# Fitting an antibody to a charged helical face of uL22

The site on uL22, a large ribosomal subunit protein from the Patescibacteria group, mixed arginines, lysines and an aspartate with exposed hydrophobic side chains. An antibody Fv had to cover the nonpolar patches while accommodating the charged groups that it took out of water. All structures and binding outcomes here came from computational prediction, and none was measured.

Target sequence: MSNGAKAILKNYRQSPRKVRLVADAIRGKSVSRAEILLTHMDKLAAKQVKKLLAAAVANAKQGGLEKENLLIKNIAVDKGFVFKKSMPRARGRATPIRKRTSHITLELRSSGSNNEVRSKK

Starting Fv: VH: QVQLQQSGPEVVKPGASVKMSCKASGYTFTSYLMHWVRQKPGQGLDWIGYIYPKDGTKDYDEKFKGKATLTSDTSTSTAYMELSSLRSEDTAVYYCAREEVIEKQLIGLIYWGQGTLVTVSS VL: DIVMTQSPDSLAVSLGERVTMNCKSSQSLVYIYTKNNGLAWYQQKPGQSPKLLIYWASTRASGVPDRFSGSGSGTDFTLTISSVQAEDVAVYYCQQDYSDITFGGGTKLEIK

Predicted complex (target, then binder):
Amino acid sequence: MSNGAKAILKNYRQSPRKVRLVADAIRGKSVSRAEILLTHMDKLAAKQVKKLLAAAVANAKQGGLEKENLLIKNIAVDKGFVFKKSMPRARGRATPIRKRTSHITLELRSSGSNNEVRSKK
Amino acid sequence: QVQLQQSGPEVVKPGASVKMSCKASGYTFTSYLMHWVRQKPGQGLDWIGYIYPKDGTKDYDEKFKGKATLTSDTSTSTAYMELSSLRSEDTAVYYCAREEVIEKQLIGLIYWGQGTLVTVSS
Amino acid sequence: DIVMTQSPDSLAVSLGERVTMNCKSSQSLVYIYTKNNGLAWYQQKPGQSPKLLIYWASTRASGVPDRFSGSGSGTDFTLTISSVQAEDVAVYYCQQDYSDITFGGGTKLEIK
Repeated sequence: MSNGAKAILKNYRQSPRKVRLVADAIRGKSVSRAEILLTHMDKLAAKQVKKLLAAAVANAKQGGLEKENLLIKNIAVDKGFVFKKSMPRARGRATPIRKRTSHITLELRSSGSNNEVRSKK
Repeated sequence: QVQLQQSGPEVVKPGASVKMSCKASGYTFTSYLMHWVRQKPGQGLDWIGYIYPKDGTKDYDEKFKGKATLTSDTSTSTAYMELSSLRSEDTAVYYCAREEVIEKQLIGLIYWGQGTLVTVSS
Repeated sequence: DIVMTQSPDSLAVSLGERVTMNCKSSQSLVYIYTKNNGLAWYQQKPGQSPKLLIYWASTRASGVPDRFSGSGSGTDFTLTISSVQAEDVAVYYCQQDYSDITFGGGTKLEIK
């Protein structure tokens, strides 16, 4: 029986700074509360993190855990690949533009760690 | 203008149940969590749990599981809490409170009802 | 669970005096990336519901007089009232929302 689950997204096309705001908002929260917080954030990163959370919950359900007993153990945002592009400038010159990506690792754990024994009151 | 209007005081005997209400106005009821907080006489604040009226998702602090039941009615914008198997130590004021998000950030419990006094006496 | 411990339990001061009260958490409330703290302060006047004063340890809620200020980070937090007024008689609670919600035991402020 699993005590938790995780999901990973690599090279997500948003800067780590933008994703980290979302990560801090939900770290340590219950899955249910985190879903609500993510739904009310008007940010692209929040929508993607919500999808990642749904994937982690699905993994936890395959391990026999129930969503209502899950907490966000950790969510880490690391620097991913950096794409370089050019922006046209006056006089025909181009300026490099950096497009940053993020690696997102989301881990869930069971709350209380004793879900099986709670049924006996 | 956000307002949370709670039902009136209750006097009940040990072993009984009570169901209290928290009627919300001035905002979209289904968009925010509603929290419940207990305050025993002369004591501090004690978080009970929350309900999300949009889909009925709820969670409780461990010590209130089996004691409190949270529900809501979106057609009347009203949250409910039922307390069962009441004992004298359940005598308290019970508050509803709405959490607030200001410009994409969570800040806390900004709107509170006036509280419902439940007195459990033999 | 994150335990919130407030001190002192009560204090009495004269009008116009500066007051400080403390809140300790059993673990850090600092968000790793933004460095904000998941800590709020509430005021509860006699016979009234709690009122949010401070969020994120140091940000005043709308309509809160600027004599109220919050400070601290990590596990140690302070609420300060720079010049106490008669209407400040209340119990003050800290609350963490870094994880599940828990409240401190409160600090009662009285005017002597």

HC and LC denote the antibody's heavy and light chains, each numbered sequentially. The starting design was the first running best.

## HC Y52P, D59E, K104R and LC Y98I

The design bearing HC Y52P, D59E, K104R and LC Y98I was predicted to engage the target less tightly than the running best. HC Tyr52 had rested on target Ile36 and hydrogen-bonded to His40, while HC Asp59 grazed target Ser30. HC Lys104 had lain against target Lys43, and the LC Tyr98 backbone had bonded to target Lys29. The variant could not be placed reliably, and no single mutation could be blamed.

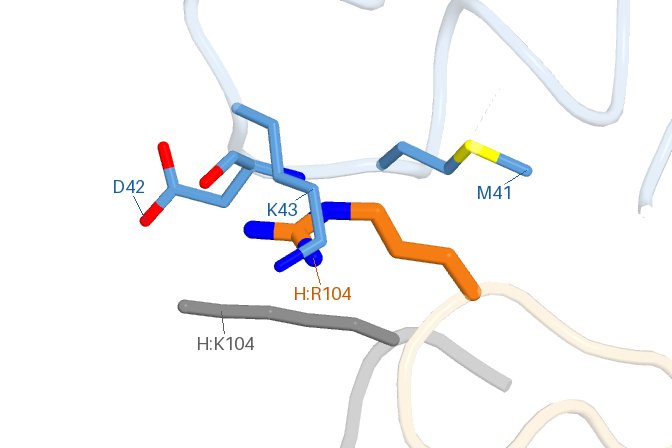
HC K104R overlaid on the earlier pose near target Met41, Asp42 and Lys43, with the old side chain gray, the new one orange and target residues blue. In every panel, a dashed line is a polar contact in that particular model; some don't hold up in repeat predictions, and the text doesn't count them.

## LC Y33N

LC Y33N gave a large loss in predicted affinity. In CDR-L1, Tyr33 had nestled against target Arg20, Ala23, Asp24 and Val77, hydrogen-bonding through its backbone to Asp24 and through its side chain to the Val77 backbone. With asparagine, no dependable binding geometry emerged. The short amide probably could neither cover the ring's surface nor reach as far as its hydroxyl.

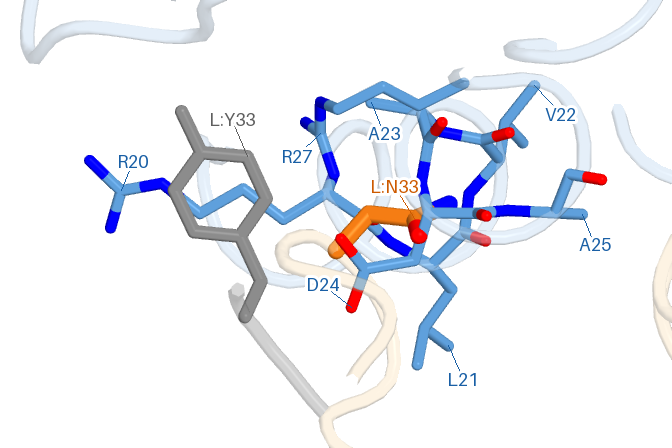
LC Y33N overlaid on the earlier pose beside target Arg20, Ala23 and Asp24.

## HC E99W and L106W

There was reason to expect that HC E99W with L106W would make binding much weaker. In CDR-H3, Glu99 had formed a salt bridge with target Arg33, and Leu106 had leaned on target Leu37. The variant's placement was uncertain. Losing the charge pair or crowding the loop with indole rings could each have contributed.

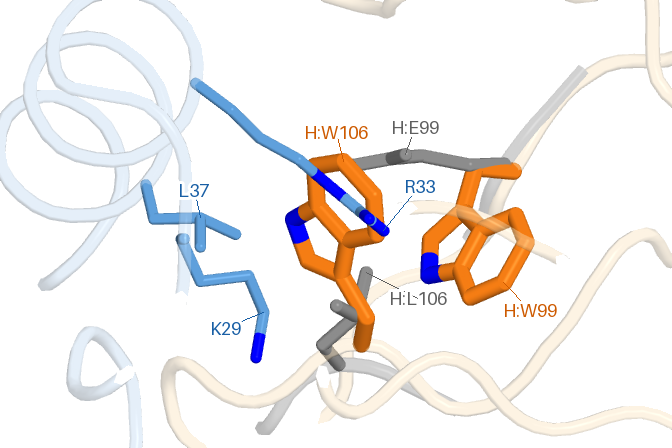
HC E99W and L106W overlaid on the earlier pose near target Lys29, Arg33 and Leu37.

## HC S31N, D59S and LC Y31K, T34I

The variant combining HC S31N and D59S with LC Y31K and T34I was modelled as associating about as readily as the running best, which stayed in place. HC Asn31 lost serine's backbone hydrogen bond to target His40, although HC Tyr32 now lay against that histidine. HC position 59 remained marginal. LC Lys31 still covered target Asp24, but replaced a hydrogen bond to target Lys29 with a nearby like charge.

LC Ile34 gave up threonine's side-chain bond to target Asp24, kept the backbone bond and reached target Leu21. HC Lys54 and Asp55 also approached like charges on the target. New packing may have offset the polar losses.

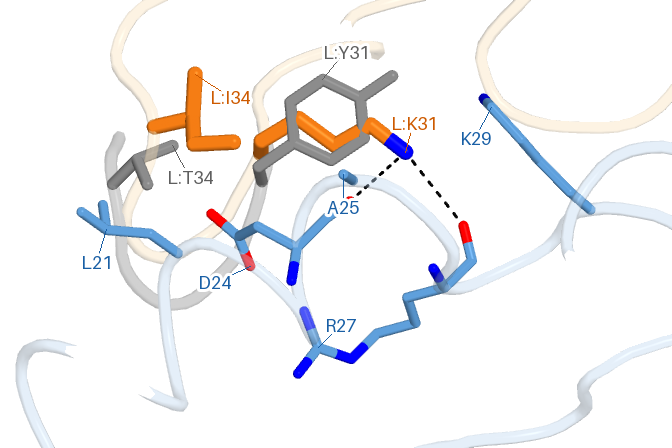
LC T34I and Y31K beside target Leu21, Asp24 and Lys29.

## LC Y31F and Y33W

Grafting LC Y31F and Y33W onto the running best greatly loosened its predicted grip. Both positions stayed aromatic, but lost the hydroxyls able to bond with target Lys29 and the target Val77 backbone. No trustworthy pose resulted. The preceding design had tolerated losing Tyr31, so suspicion fell on the bulkier Trp33, though it was not tested alone.

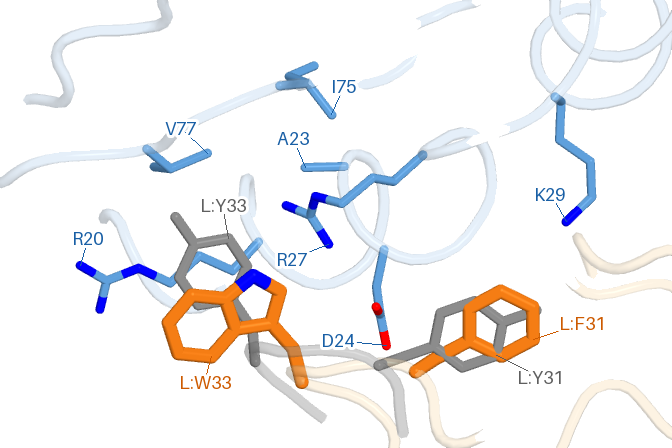
LC Y33W and Y31F with target Arg20, Asp24, Lys29 and Val77.

## HC E99R

The design bearing HC E99R was predicted to hold the target far less tightly than the running best. The mutation put a positive charge where glutamate had paired with target Arg33, and the complex no longer settled into a credible arrangement. Together with the tryptophan design, this suggested that a bulky replacement lacking the negative charge suited this spot poorly.

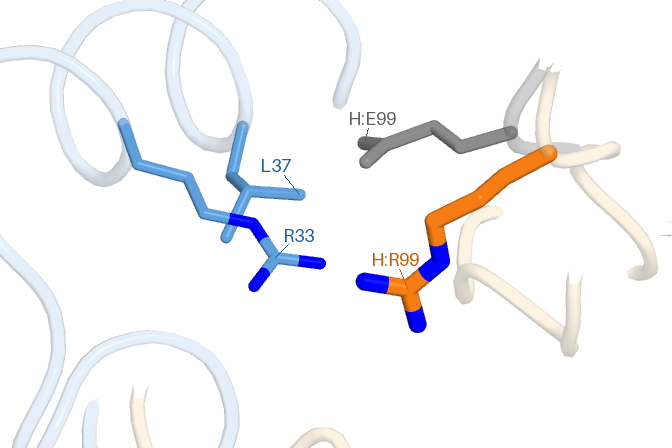
HC E99R overlaid on the earlier pose near target Arg33 and Leu37.

## HC Y52R

HC Y52R brought a steep drop in computed affinity. It removed the CDR-H2 ring that had met target Ile36 and His40, and left the binding mode unresolved. A long, charged side chain may have been costly to bury beside the isoleucine.

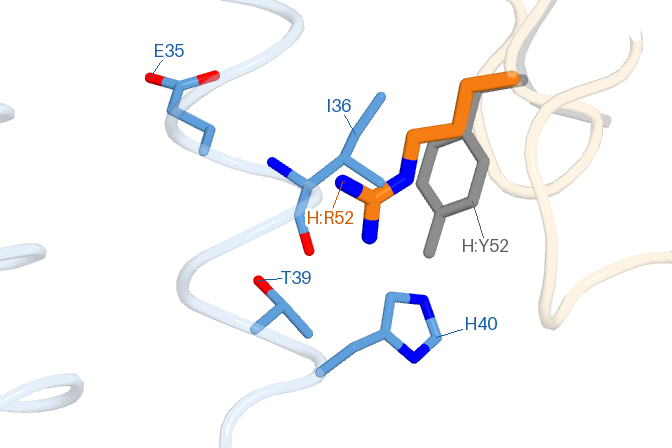
HC Y52R overlaid on the earlier pose beside target Glu35, Ile36, Thr39 and His40.

## HC Y52S and LC Y31M

There was reason to expect stronger binding from HC Y52S with LC Y31M, and this design became the running best. HC Ser52 only brushed target His40. LC Met31 stayed against target Asp24 without tyrosine's hydrogen bond to Lys29. The pose shifted, bringing HC Tyr50 and Thr57 onto target Ile36 and drawing HC Leu106 off target Leu37.

A small, neutral serine may have let its neighbours close around the isoleucine, without arginine's charge or proline's backbone constraint. The two mutations were not separated, so the credit belonged to the pair.

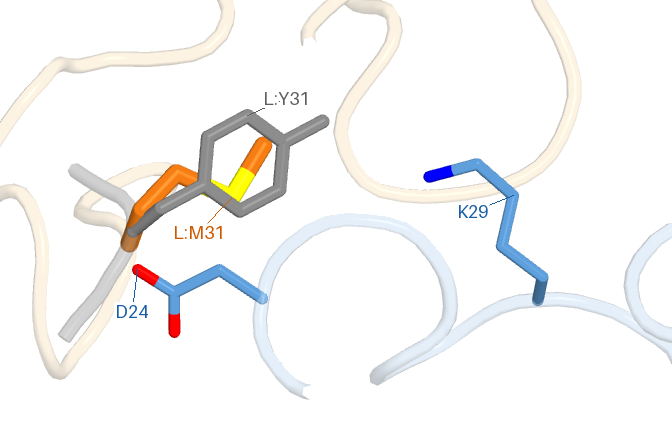
LC Y31M beside target Asp24 and Lys29.

## HC L106A and LC Y33R, Y98E, S99N

The variant with HC L106A and LC Y33R, Y98E and S99N was modelled as associating far less readily than the running best. HC Leu106 and LC Ser99 had touched the target only lightly, and LC Tyr98 had bonded through its backbone. Losing LC Tyr33 for a positive charge near target Arg20 was therefore the likeliest cause, but the uncertain pose and simultaneous changes prevented a firm assignment.

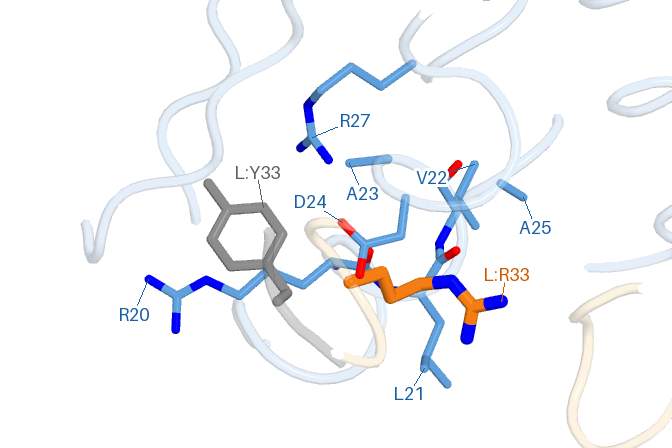
LC Y33R overlaid on the earlier pose beside target Arg20, Ala23 and Asp24.

## LC Y33Q

Introducing LC Y33Q sharply loosened the predicted grip. Again no reliable complex emerged. Glutamine reaches farther than asparagine and can also hydrogen-bond, but apparently neither amide could replace a broad ring lying against target Arg20, Ala23, Asp24 and Val77.

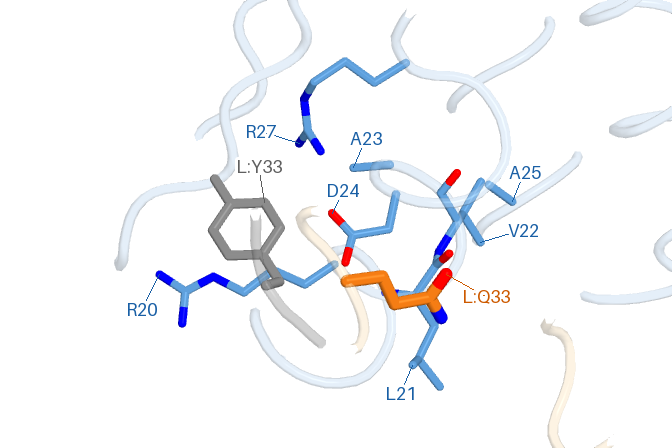
LC Y33Q overlaid on the earlier pose beside target Arg20, Ala23 and Asp24.

## HC K104Y

The design bearing HC K104Y was predicted to engage the target more tightly and took over as the running best. In the shifted pose, this CDR-H3 lysine had lain against target Leu21, Met41 and Lys43, close to the last one's positive charge. Tyrosine kept those contacts without the like-charge pairing. Its neutral ring plausibly suited both the hydrophobic residues and the aliphatic stem of Lys43. The arginine tried earlier had retained the charge.

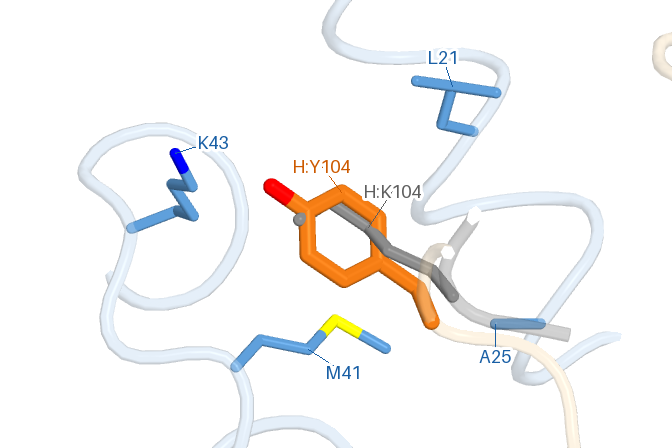
HC K104Y among target Leu21, Ala25, Met41 and Lys43.

## LC T34S

LC T34S left predicted affinity near parity and was not carried forward. Serine kept the backbone and side-chain hydrogen bonds to target Asp24 but lost threonine's packing there, while LC Asp100 gained a salt bridge to target Arg33. Threonine, isoleucine and serine all preserved the backbone bond, which may explain this position's tolerance.

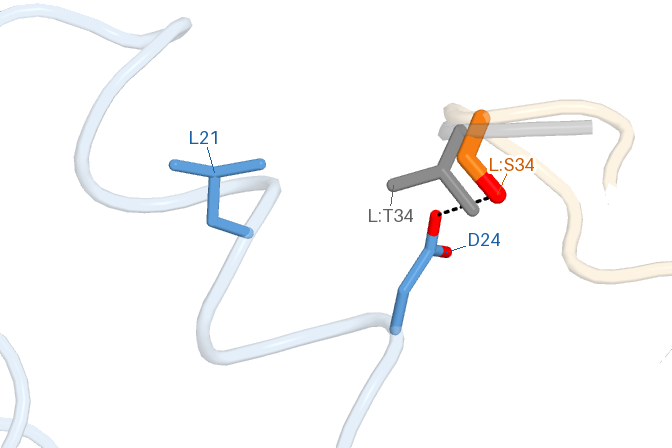
LC T34S beside target Leu21 and Asp24.

## HC Y32F, Y50M, K58T and LC Y98L

Together, HC Y32F, Y50M, K58T and LC Y98L were expected to strengthen binding, and they gave a new running best. HC Met50 lay against target Arg33 and Ile36, as tyrosine had. HC Phe32 still only skimmed target His40, and HC Thr58 gained a faint contact with target Ile36. LC Leu98 retained the backbone bond to target Lys29.

Elsewhere, LC Ile101 settled against target Arg33, and LC Ile32 lost its backbone bond to target Asp24. Flexible methionine may have allowed a closer fit around Arg33, but these modest changes did not clearly explain the gain or single out a mutation.

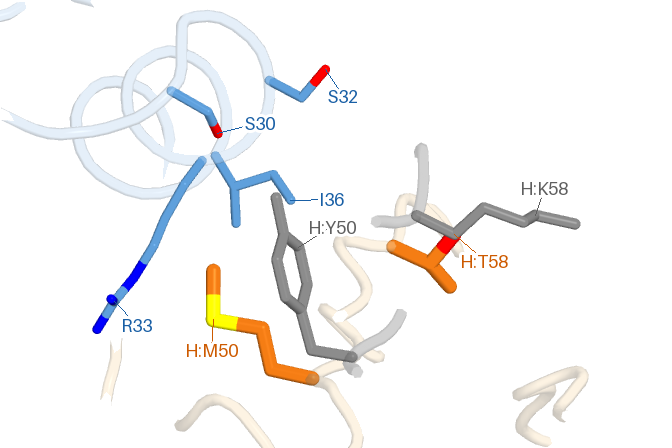
HC Y50M and K58T near target Ser32, Arg33 and Ile36.

## HC E103I and LC Y33K

The variant carrying HC E103I and LC Y33K was computed to associate much less readily than the running best. HC Ile103 made fuller contact with target Leu21 than glutamate had. LC Lys33 kept the backbone bond to target Asp24 and still lay against Arg20 and Asp24, but lost Ala23 and Val77 and placed its charge near Arg20. Neighbouring LC Thr34 also lost its side-chain bond to target Asp24. The damage around CDR-L1 probably outweighed any benefit from isoleucine.

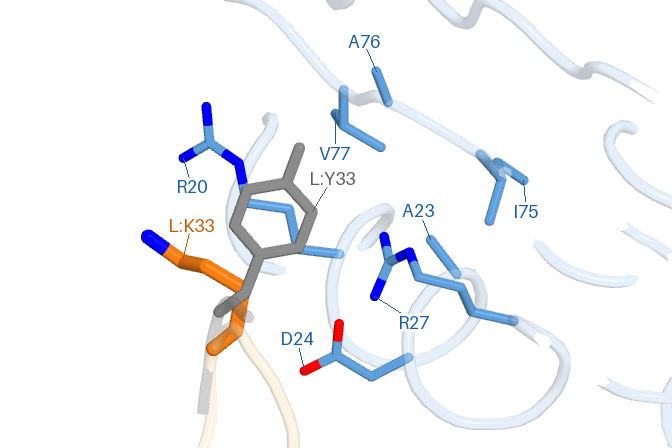
LC Y33K among target Arg20, Ala23, Asp24 and Val77.

## HC D55G

Grafting HC D55G onto the running best left its predicted grip about the same, and the mutation was not kept. This CDR-H2 aspartate had only grazed target Thr39, and glycine made no lasting contact, so the side chain probably contributed little.

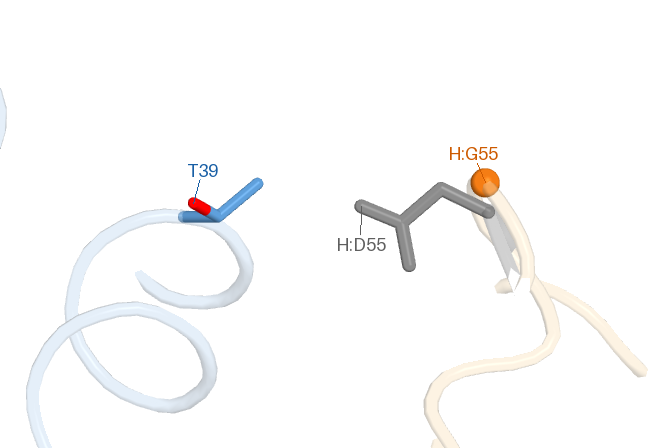
HC D55G near target Thr39.

## The resulting design

The best design overall carried HC Y32F, Y50M, Y52S, K58T and K104Y with LC Y31M and Y98L. It was predicted to bind far better than the start, with a confidently modelled interface.

Final Fv: VH: QVQLQQSGPEVVKPGASVKMSCKASGYTFTSFLMHWVRQKPGQGLDWIGMISPKDGTTDYDEKFKGKATLTSDTSTSTAYMELSSLRSEDTAVYYCAREEVIEYQLIGLIYWGQGTLVTVSS VL: DIVMTQSPDSLAVSLGERVTMNCKSSQSLVMIYTKNNGLAWYQQKPGQSPKLLIYWASTRASGVPDRFSGSGSGTDFTLTISSVQAEDVAVYYCQQDLSDITFGGGTKLEIK

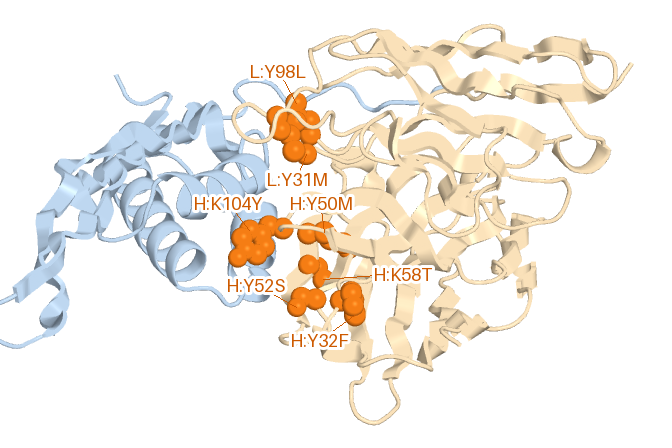
The whole final complex, with the target pale blue, the binder pale orange and side chains that differ from the start as orange spheres.

## What the target wanted

The predictions most consistently favored tyrosine at LC 33, against target Arg20, Ala23, Asp24 and Val77. Every design replacing it fared much worse, including the single amide substitutions. LC 34 and 98 bonded through their backbones to target Asp24 and Lys29 and accepted different side chains.

Around target Arg33, Ile36 and His40, the models favored uncharged packing from HC Leu33, Met50 and Thr57 and LC Ile101. A small serine at HC 52 ultimately hydrogen-bonded to target His40. Beside target Met41 and Lys43, a neutral aromatic at HC 104 was preferred to lysine.

The predictions argued against arginine at HC 52 or 99 and positive charge at LC 33. HC Glu99 appeared worth keeping, although its salt bridge was not among the final contacts.